# Fitting a minibinder to D-ribose pyranase

How can a small protein grip a surface where positive charges, negative charges and greasy side chains lie side by side? Covering a nonpolar patch is usually favorable, but pulling a nearby charge away from water costs energy unless it finds a partner. This is the problem posed by a site on D-ribose pyranase from Sphingobacterium.

The target sequence, which may be one domain of the protein: MKKRISYLLLVFSVLFISCQPNKTPVPDGQKSTSWKKQLQTELPQLGHRNWLLVVDKAFPLLADENIQIIETNEQLVDVLNEVKNQVGEQAHVKPILYKDLELDYLNEELVPGIEKFKKDLYRIYPKESYSVISHNEIFSKMDAASKLFKVLVLKTNAVMPYSSVFMELDCKYWNVDKEILLRDKIKKGDSGN

The starting binder, a three-helix design of 63 residues: GMSFEEAEEIFIDKVKEVIEEFGLNYEKNMKAANKIFDFYKRIIEEGEDMSIEEAFEIWLRLI

Predicted structure:
């Protein structure tokens, strides 16, 4: 009797969904836009100490509850470009970029297509803007960060090793220099009139 | 009393522990820590009162 009622409720729910013509499934050819809208919704909720990762296909998934994974089904360079645009529109956060040290040592003999990938990657964010750390060190950072802070992972179709980009979000409107000025004023009783 | 060298060692050691524990950017956060320690020294030299614990709390607010 419970199974028949549950089956009837499922059939009834399907009929109600059919009676809501404003809800259309996203076509397969438009799947790539759903992750952009999800990022647009979630990025304003992230703050400093949160992370955005744009990772290659085989990048290992960390089993931390603070880690959220979004499948993009797009190329890494295209995903990173969209991330740059959306992060750049935020009033509250700016990127601190990291890349694997190992990427600098890959060549066409080891990874066909790597030179074009690097050129396209550095067209989005210049090579000099990246902090370069070993792959093992970035995993250590992610393990530490994910215990306390949210990590959003954008999984891409890139099949190149050490190609991931790791973005720490930083406060866009405050820094140590401003903090020192504030603390100096407080210490001296200077309210600015 | 504690020398500035002794105070700096205590301060920097605590900063390094937090950087490692929270997975923070070492270069950025150590640069900020050094600026805050210089601020601490200046405040003391100007005759104001400030503890090394206060300096550390200022740094903690930034991370």
């Amino acid at each position: 009797m419970k199974k028949r009622i549950s089956y009837l409720l499922l059939v009834f729910s399907v009929l109600f969904i059919s009676c809501q013509p404003n809800k259309t499934p996203v076509p397969d050819g438009q799947k790539s836009t759903s992750w952009k809208k999800q990022l647009q919704t979630e990025l304003p909720q992230l703050g400093h100490r949160n992370w955005l990762l744009v990772v290659d296909k085989a990048f290992p998934l960390l089993a931390d509850e603070n880690i959220q994974i979004i499948e993009t089904n797009e190329q890494l360079v295209d995903v990173l470009n969209e991330v740059k645009n959306q992060v750049g529109e935020q009033a509250h956060v700016k990127p601190i970029l990291y890349k694997d040290l190992e990427l600098d040592y890959l060549n066409e003999e080891l990874v066909p297509g790597i030179e074009k990938f690097k050129k396209d990657l550095y067209r989005i964010y210049p090579k000099e803007s990246y902090s370069v750390i070993s792959h093992n060190e970035i995993f250590s950072k992610m393990d530490a960060a994910s215990k306390l802070f949210k990590v959003l992972v954008l999984k891409t179709n890139a099949v190149m090793p050490y190609s991931s980009v790791f973005m720490e979000l930083d406060c866009k409107y405050w820094n140590v220099d401003k903090e020192i000025l504030l603390r100096d004023k407080i210490k001296k009783g200077d309210s600015g009139n | 009393g504690m020398s500035f060298e002794e105070a700096e060692e205590i301060f920097i050691d605590k900063v390094k522990e937090v950087i490692e524990e929270f997975g923070l950017n070492y270069e950025k956060n150590m640069k900020a820590a050094n600026k805050i320690f210089d601020f601490y020294k200046r405040i003391i030299e100007e005759g104001e009162d400030m503890s090394i614990e206060e300096a550390f709390e200022i740094w903690l607010r930034l991370i």

All structures and binding effects here are computed by a model, not measured. Each trial makes one or more swaps in the incumbent, the best design so far.

## The second and third helices and the loop between them

Q: In trial 1, what does Lys28Gln + Lys35Arg do in the binder's second helix?

A: The variant is expected to be a weaker binder, so the starting design stays. Binder Lys28 lies against target Ile96 and forms a salt bridge with target Asp170, whereas Gln28 offers only a hydrogen bond to Asp170. Binder Arg35 keeps the old lysine's contacts with target Val176 and Asp177. The lost charge pair at position 28 is the likelier cause, though neither swap is tested alone.

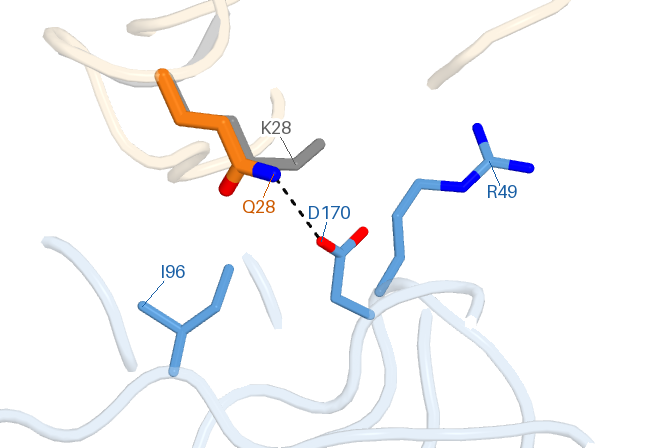
Lys28Gln beside target Arg49, Ile96 and Asp170, with the old side chain gray, the new one orange and target residues blue. Here and below, any dashes link polar atoms that lie close in one sampled model; the discussion ignores those that don't recur across predictions.

Q: Trial 2 puts Leu62Gln in the third helix. How does it fare?

A: Predicted binding is about the same, and the swap is dropped. Glutamine rests against target Val176 and Glu179 as leucine does, suggesting that this partly polar spot accepts either side chain.

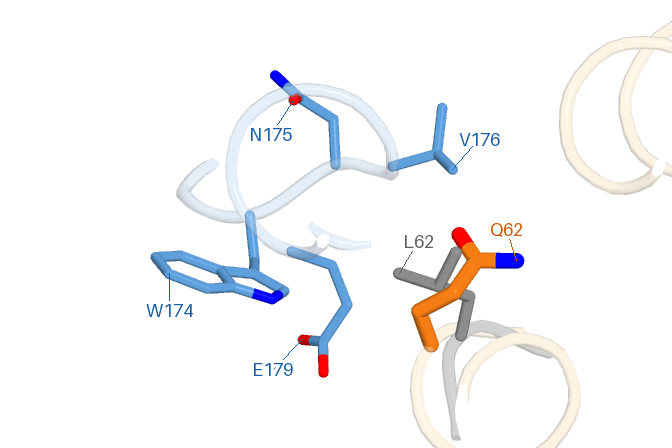
Leu62Gln with target Trp174, Asn175, Val176 and Glu179.

Q: What follows from Asp49Arg, a charge reversal in the binder's loop after the second helix, in trial 3?

A: No real change in binding is expected, and the incumbent stands. Binder residue 49 hydrogen-bonds to target Lys187 through its backbone in both versions, which probably explains why the side chain's charge matters so little.

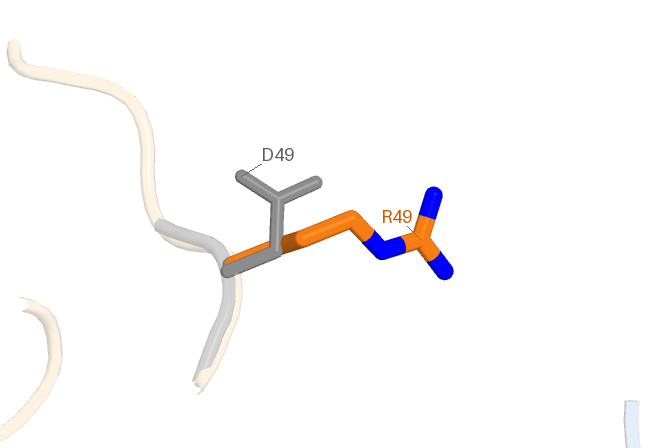
The binder's Asp49Arg swap, with no target residue near enough to draw.

Q: Trial 4 makes Glu48Leu in the same loop. What happens?

A: This design is expected to be a stronger binder and becomes the incumbent. The glutamate only grazes target Lys187, while leucine settles against target Lys188. Lysine carries its charge at the end of a hydrocarbon stem, and leucine plausibly gains by covering that stem. Elsewhere, binder Lys28 no longer sits close to the like charge of target Arg49.

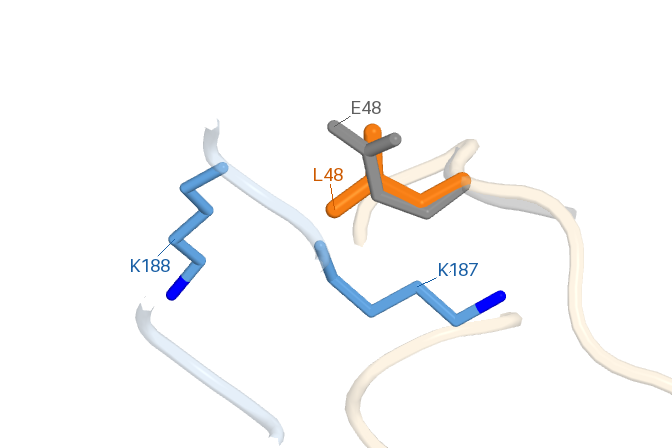
Glu48Leu beside target Lys187 and Lys188.

Q: Does Ile36Val, in the second helix, change the prediction in trial 5?

A: Hardly at all, so Ile36 stays. Isoleucine lies against target Val176 and Ile180, which the shorter valine only brushes. A snug fit here may be dispensable, or a new contact between binder Arg61 and target Glu179 may compensate.

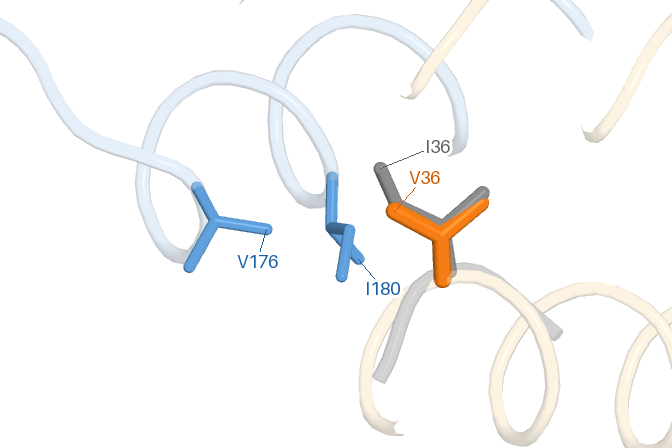
Ile36Val with target Val176 and Ile180.

## The first helix and the face beside it

Q: Trial 6 pairs a first-helix swap with a loop swap, Glu20Leu + Met50Gln. What is the result?

A: The pair is expected to bind about as well as the incumbent and is not kept. Binder position 20 scarcely reaches target Ala144 as either glutamate or leucine, and binder Gln50 preserves methionine's contact with target Lys187. A greasy side chain seems to add little when it has so little to cover.

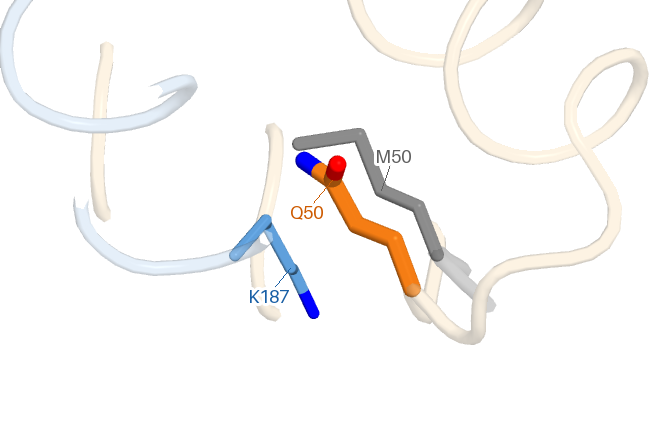
Met50Gln beside target Lys187.

Q: How does Glu21Ile + Lys28Met, spanning the first and second helices, do in trial 7?

A: Modelled binding stays level, leaving the incumbent in place. Binder Ile21 merely skims target Ala144 and Leu148. Binder Met28 gives up the salt bridge to target Asp170 but, unlike the earlier glutamine, stays against target Ile96. That nonpolar contact may make the lost charge tolerable, although Ile21 could also be masking a cost.

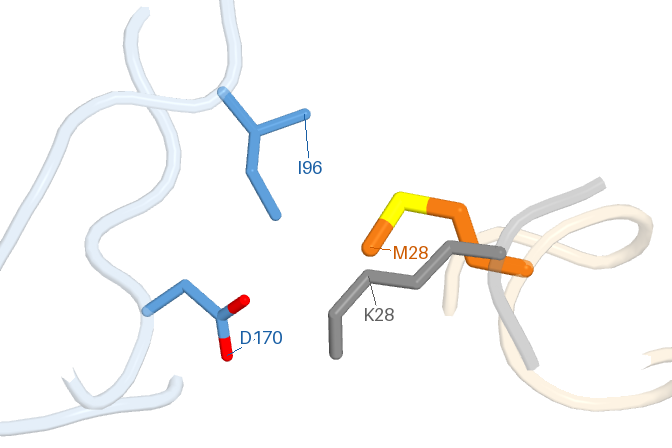
Lys28Met with target Ile96 and Asp170.

Q: Trial 8 makes Phe39Asp + Glu54Asp in the second and third helices. What is predicted?

A: A far weaker binder is expected, and both swaps are discarded. In the incumbent, Phe39 lies across target Ile180, Arg183 and Asp184, while Glu54 pairs with target Lys187. The variant cannot be placed reliably on the target, so its contacts are unknown. Replacing a broad ring with a small acid near target Asp184 is a plausible cause, but shortening Glu54 may contribute too.

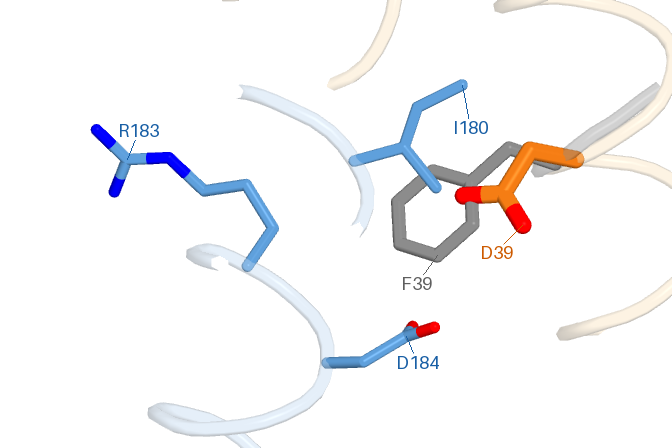
Phe39Asp with target Ile180, Arg183 and Asp184.

Q: What comes of Phe22Tyr + Asn29Asp, in the first and second helices, in trial 9?

A: The result is expected to be a stronger binder, and both swaps carry forward. Binder Tyr22 leans on target Leu148 as phenylalanine does. The incumbent's Asn29 has no lasting partner, whereas Asp29 forms a salt bridge with target Arg49. Nearby, binder Leu24 meets target Phe149 and binder Asn25 hydrogen-bonds to target Glu168, though binder Lys28 leaves target Ile96. The new charge pair is an attractive explanation, but the trial does not separate the swaps.

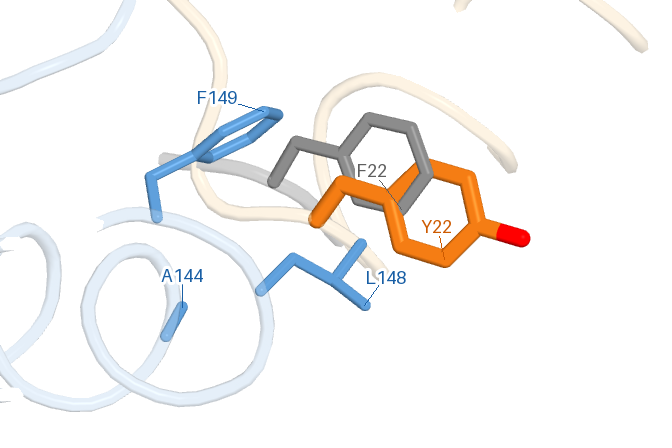
Phe22Tyr beside target Ala144, Leu148 and Phe149.

Q: Trial 10 adds a hydroxyl to the second helix with Phe39Tyr. How does it compare?

A: Tyr39 is expected to give a stronger binder and joins the incumbent. The ring still covers target Ile180, Arg183 and Asp184, and the residue now hydrogen-bonds to both the side chain and the backbone of Asp184. Tyrosine appears to suit this mixed surface because it keeps the ring's coverage while giving the acid a partner. Binder Gly23 also gains a backbone hydrogen bond to target Lys141.

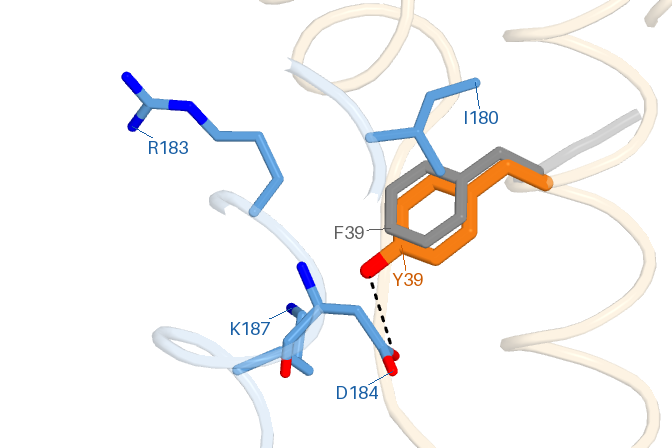
Phe39Tyr with target Ile180, Arg183, Asp184 and Lys187.

## Around the first loop

Q: In trial 11, what is the effect of Leu24Lys in the loop after the first helix?

A: This variant is expected to be a far weaker binder, so Leu24 stays. Leucine touches target Phe149 and makes a backbone hydrogen bond to target Lys141. Lysine loses both and brings its positive charge near target Arg49. Backbone hydrogen bonds from binder Gly23, Leu62 and Ile63 to target Lys141, Arg49 and His48, respectively, also vanish. Repulsion and lost nonpolar contact probably unsettle the interface beyond the loop itself.

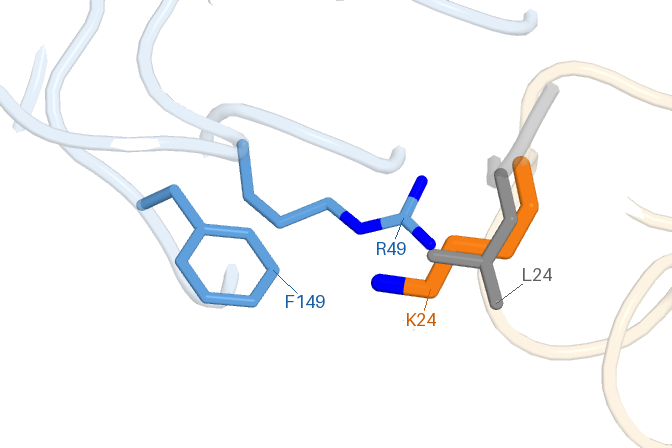
Leu24Lys beside target Arg49 and Phe149.

Q: Trial 12 places Tyr22Lys at the end of the first helix. What happens?

A: It is expected to be a stronger binder and takes over as the incumbent. Lys22 still rests on target Leu148, presumably through its hydrocarbon stem, so that contact alone does not explain the gain. Binder Asn25 gains a hydrogen bond to target Lys141 as the backbones of binder Gly23 and Leu24 lose theirs, and binder Lys28 adds a salt bridge to target Glu168. The benefit may come from this rearrangement.

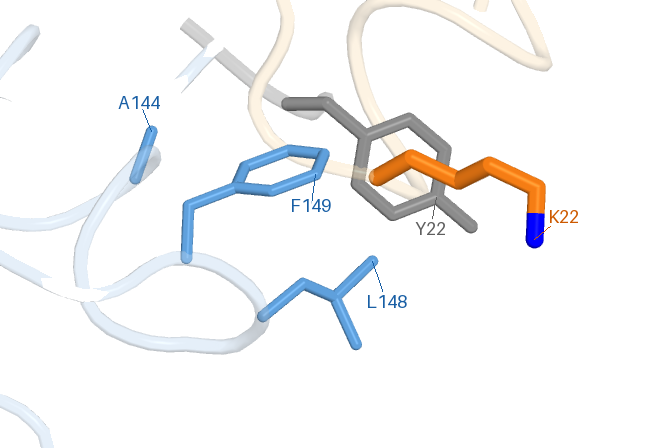
Tyr22Lys with target Ala144, Leu148 and Phe149.

Q: What does Lys22Met + Tyr26Asp, on either side of that loop, do in trial 13?

A: Expected binding is essentially unchanged, and neither swap is adopted. Binder Met22 reaches target Phe149 as well as Leu148, and binder Asp26 forms a salt bridge with target Lys141 where tyrosine has no stable contact. However, the links from binder Asn25 to target Lys141 and from binder Lys28 to target Glu168 disappear. The gains and losses may simply cancel.

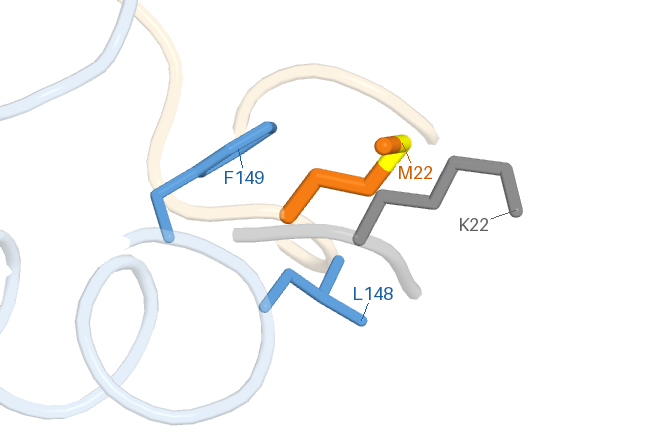
Lys22Met beside target Leu148 and Phe149.

## Charged positions on the second and third helices

Q: Trial 14 makes Lys28Val in the second helix. How does it fare?

A: A weaker binder is expected, and lysine is retained. Although close to positive target Arg49, binder Lys28 bridges to target Glu168 and Asp170. Valine loses these pairings and only grazes target Ile96 and Tyr98. Taken with the methionine of trial 7, tolerated in an earlier incumbent, this suggests that the position needs enough reach either to pair with the acids or to lie against Ile96.

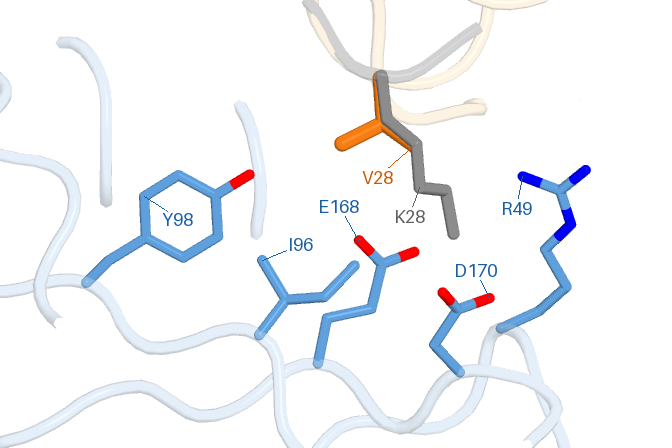
Lys28Val with target Arg49, Ile96, Tyr98, Glu168 and Asp170.

Q: What is the outcome of Arg61Ser, in the third helix, in trial 15?

A: The two designs are predicted to bind about equally, so Arg61 remains. Arginine lies against target Glu179 and Arg183, at the price of facing the latter's like charge. Serine trades these contacts for a hydrogen bond to Glu179, apparently an even exchange.

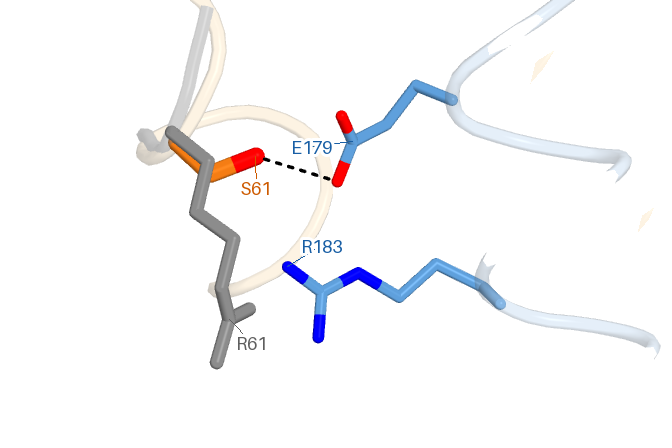
Arg61Ser beside target Glu179 and Arg183.

Q: Trial 16 redistributes charge on the second helix with Asp29Lys + Ala32Asp. What follows?

A: The variant is expected to be a weaker binder and is set aside. Binder Lys29 loses aspartate's salt bridge to target Arg49 and finds no steady replacement. Binder Asp32 touches target Val176 as alanine does, but places a charge against a nonpolar side chain. Binder Lys22 and Leu24 also lose hold of target Leu148 and Phe149. Either swap could be responsible.

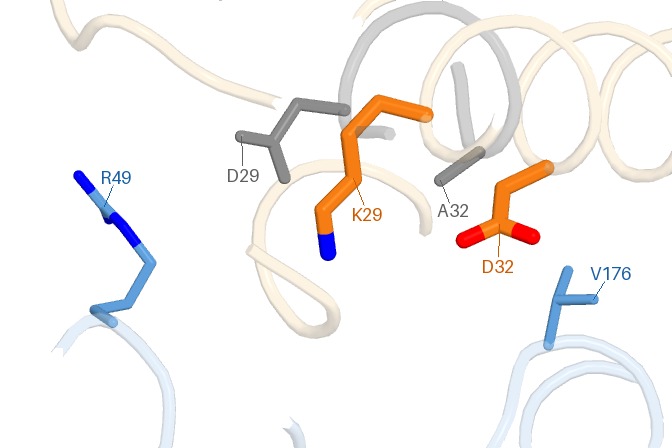
Asp29Lys + Ala32Asp with target Arg49 and Val176.

Q: How does Gly23Trp + Lys28Asp, in the first loop and second helix, do in trial 17?

A: It is expected to be a far weaker binder, and the incumbent holds. Binder Asp28 replaces the salt bridges to target Glu168 and Asp170 with a like charge near Glu168. Binder Gly23 only skims target Ala144, Ala145 and Phe149, while the bulky Trp23 meets target Lys147. Binder Asn25 loses its hydrogen bonds to target Tyr98 and Glu168. Charge repulsion and a distorted loop are both plausible, and their shares cannot be separated.

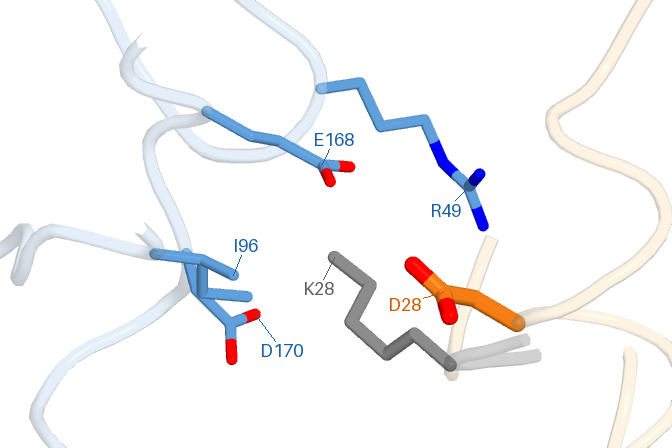
Lys28Asp with target Arg49, Ile96, Glu168 and Asp170.

## The whole interface

The overall best is the design from trial 12, which is expected to be a far stronger binder than the start. It carries Phe22Lys + Asn29Asp + Phe39Tyr + Glu48Leu.

Its sequence: GMSFEEAEEIFIDKVKEVIEEKGLNYEKDMKAANKIFDYYKRIIEEGLDMSIEEAFEIWLRLI

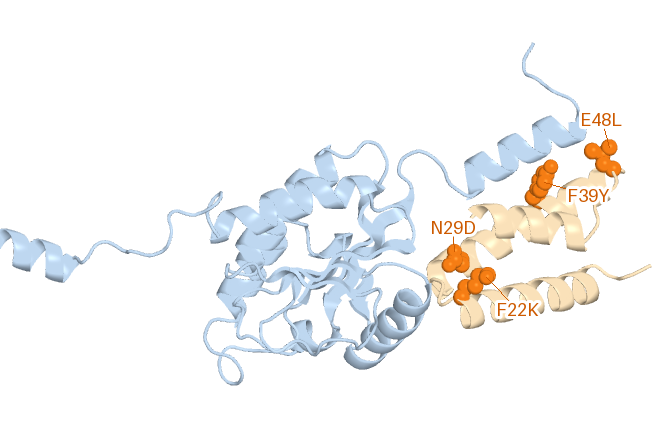
The final complex, with the target pale blue, the binder pale orange and the side chains that differ from the start as orange spheres.

Along the target helix that runs from Val176 to Lys188, the predictions favor nonpolar coverage with a well-placed polar group. That means tyrosine at binder position 39, covering target Ile180 and Arg183 while bonding to Asp184, and leucine at binder position 48, against target Lys188.

Around target Arg49, they favor matched charges beside a nonpolar anchor. Binder Leu24 covers target Arg49 and Phe149, binder Asn25 hydrogen-bonds to target Tyr98, Lys141 and Glu168, and the long, positive binder Lys28 reaches target Glu168 and Asp170. An acid at binder position 29 also appears helpful, though it is only ever changed alongside another swap. At binder position 22, lysine is preferred to tyrosine, possibly for its effect on its neighbors.

The swaps tried at binder positions 36, 49, 61 and 62 make little predicted difference. The predictions argue against a positive charge at binder position 24 and a short side chain at 28. On the less direct evidence of paired swaps, they also discourage acids at 28, 32 or 39, lysine at 29 and bulk at 23.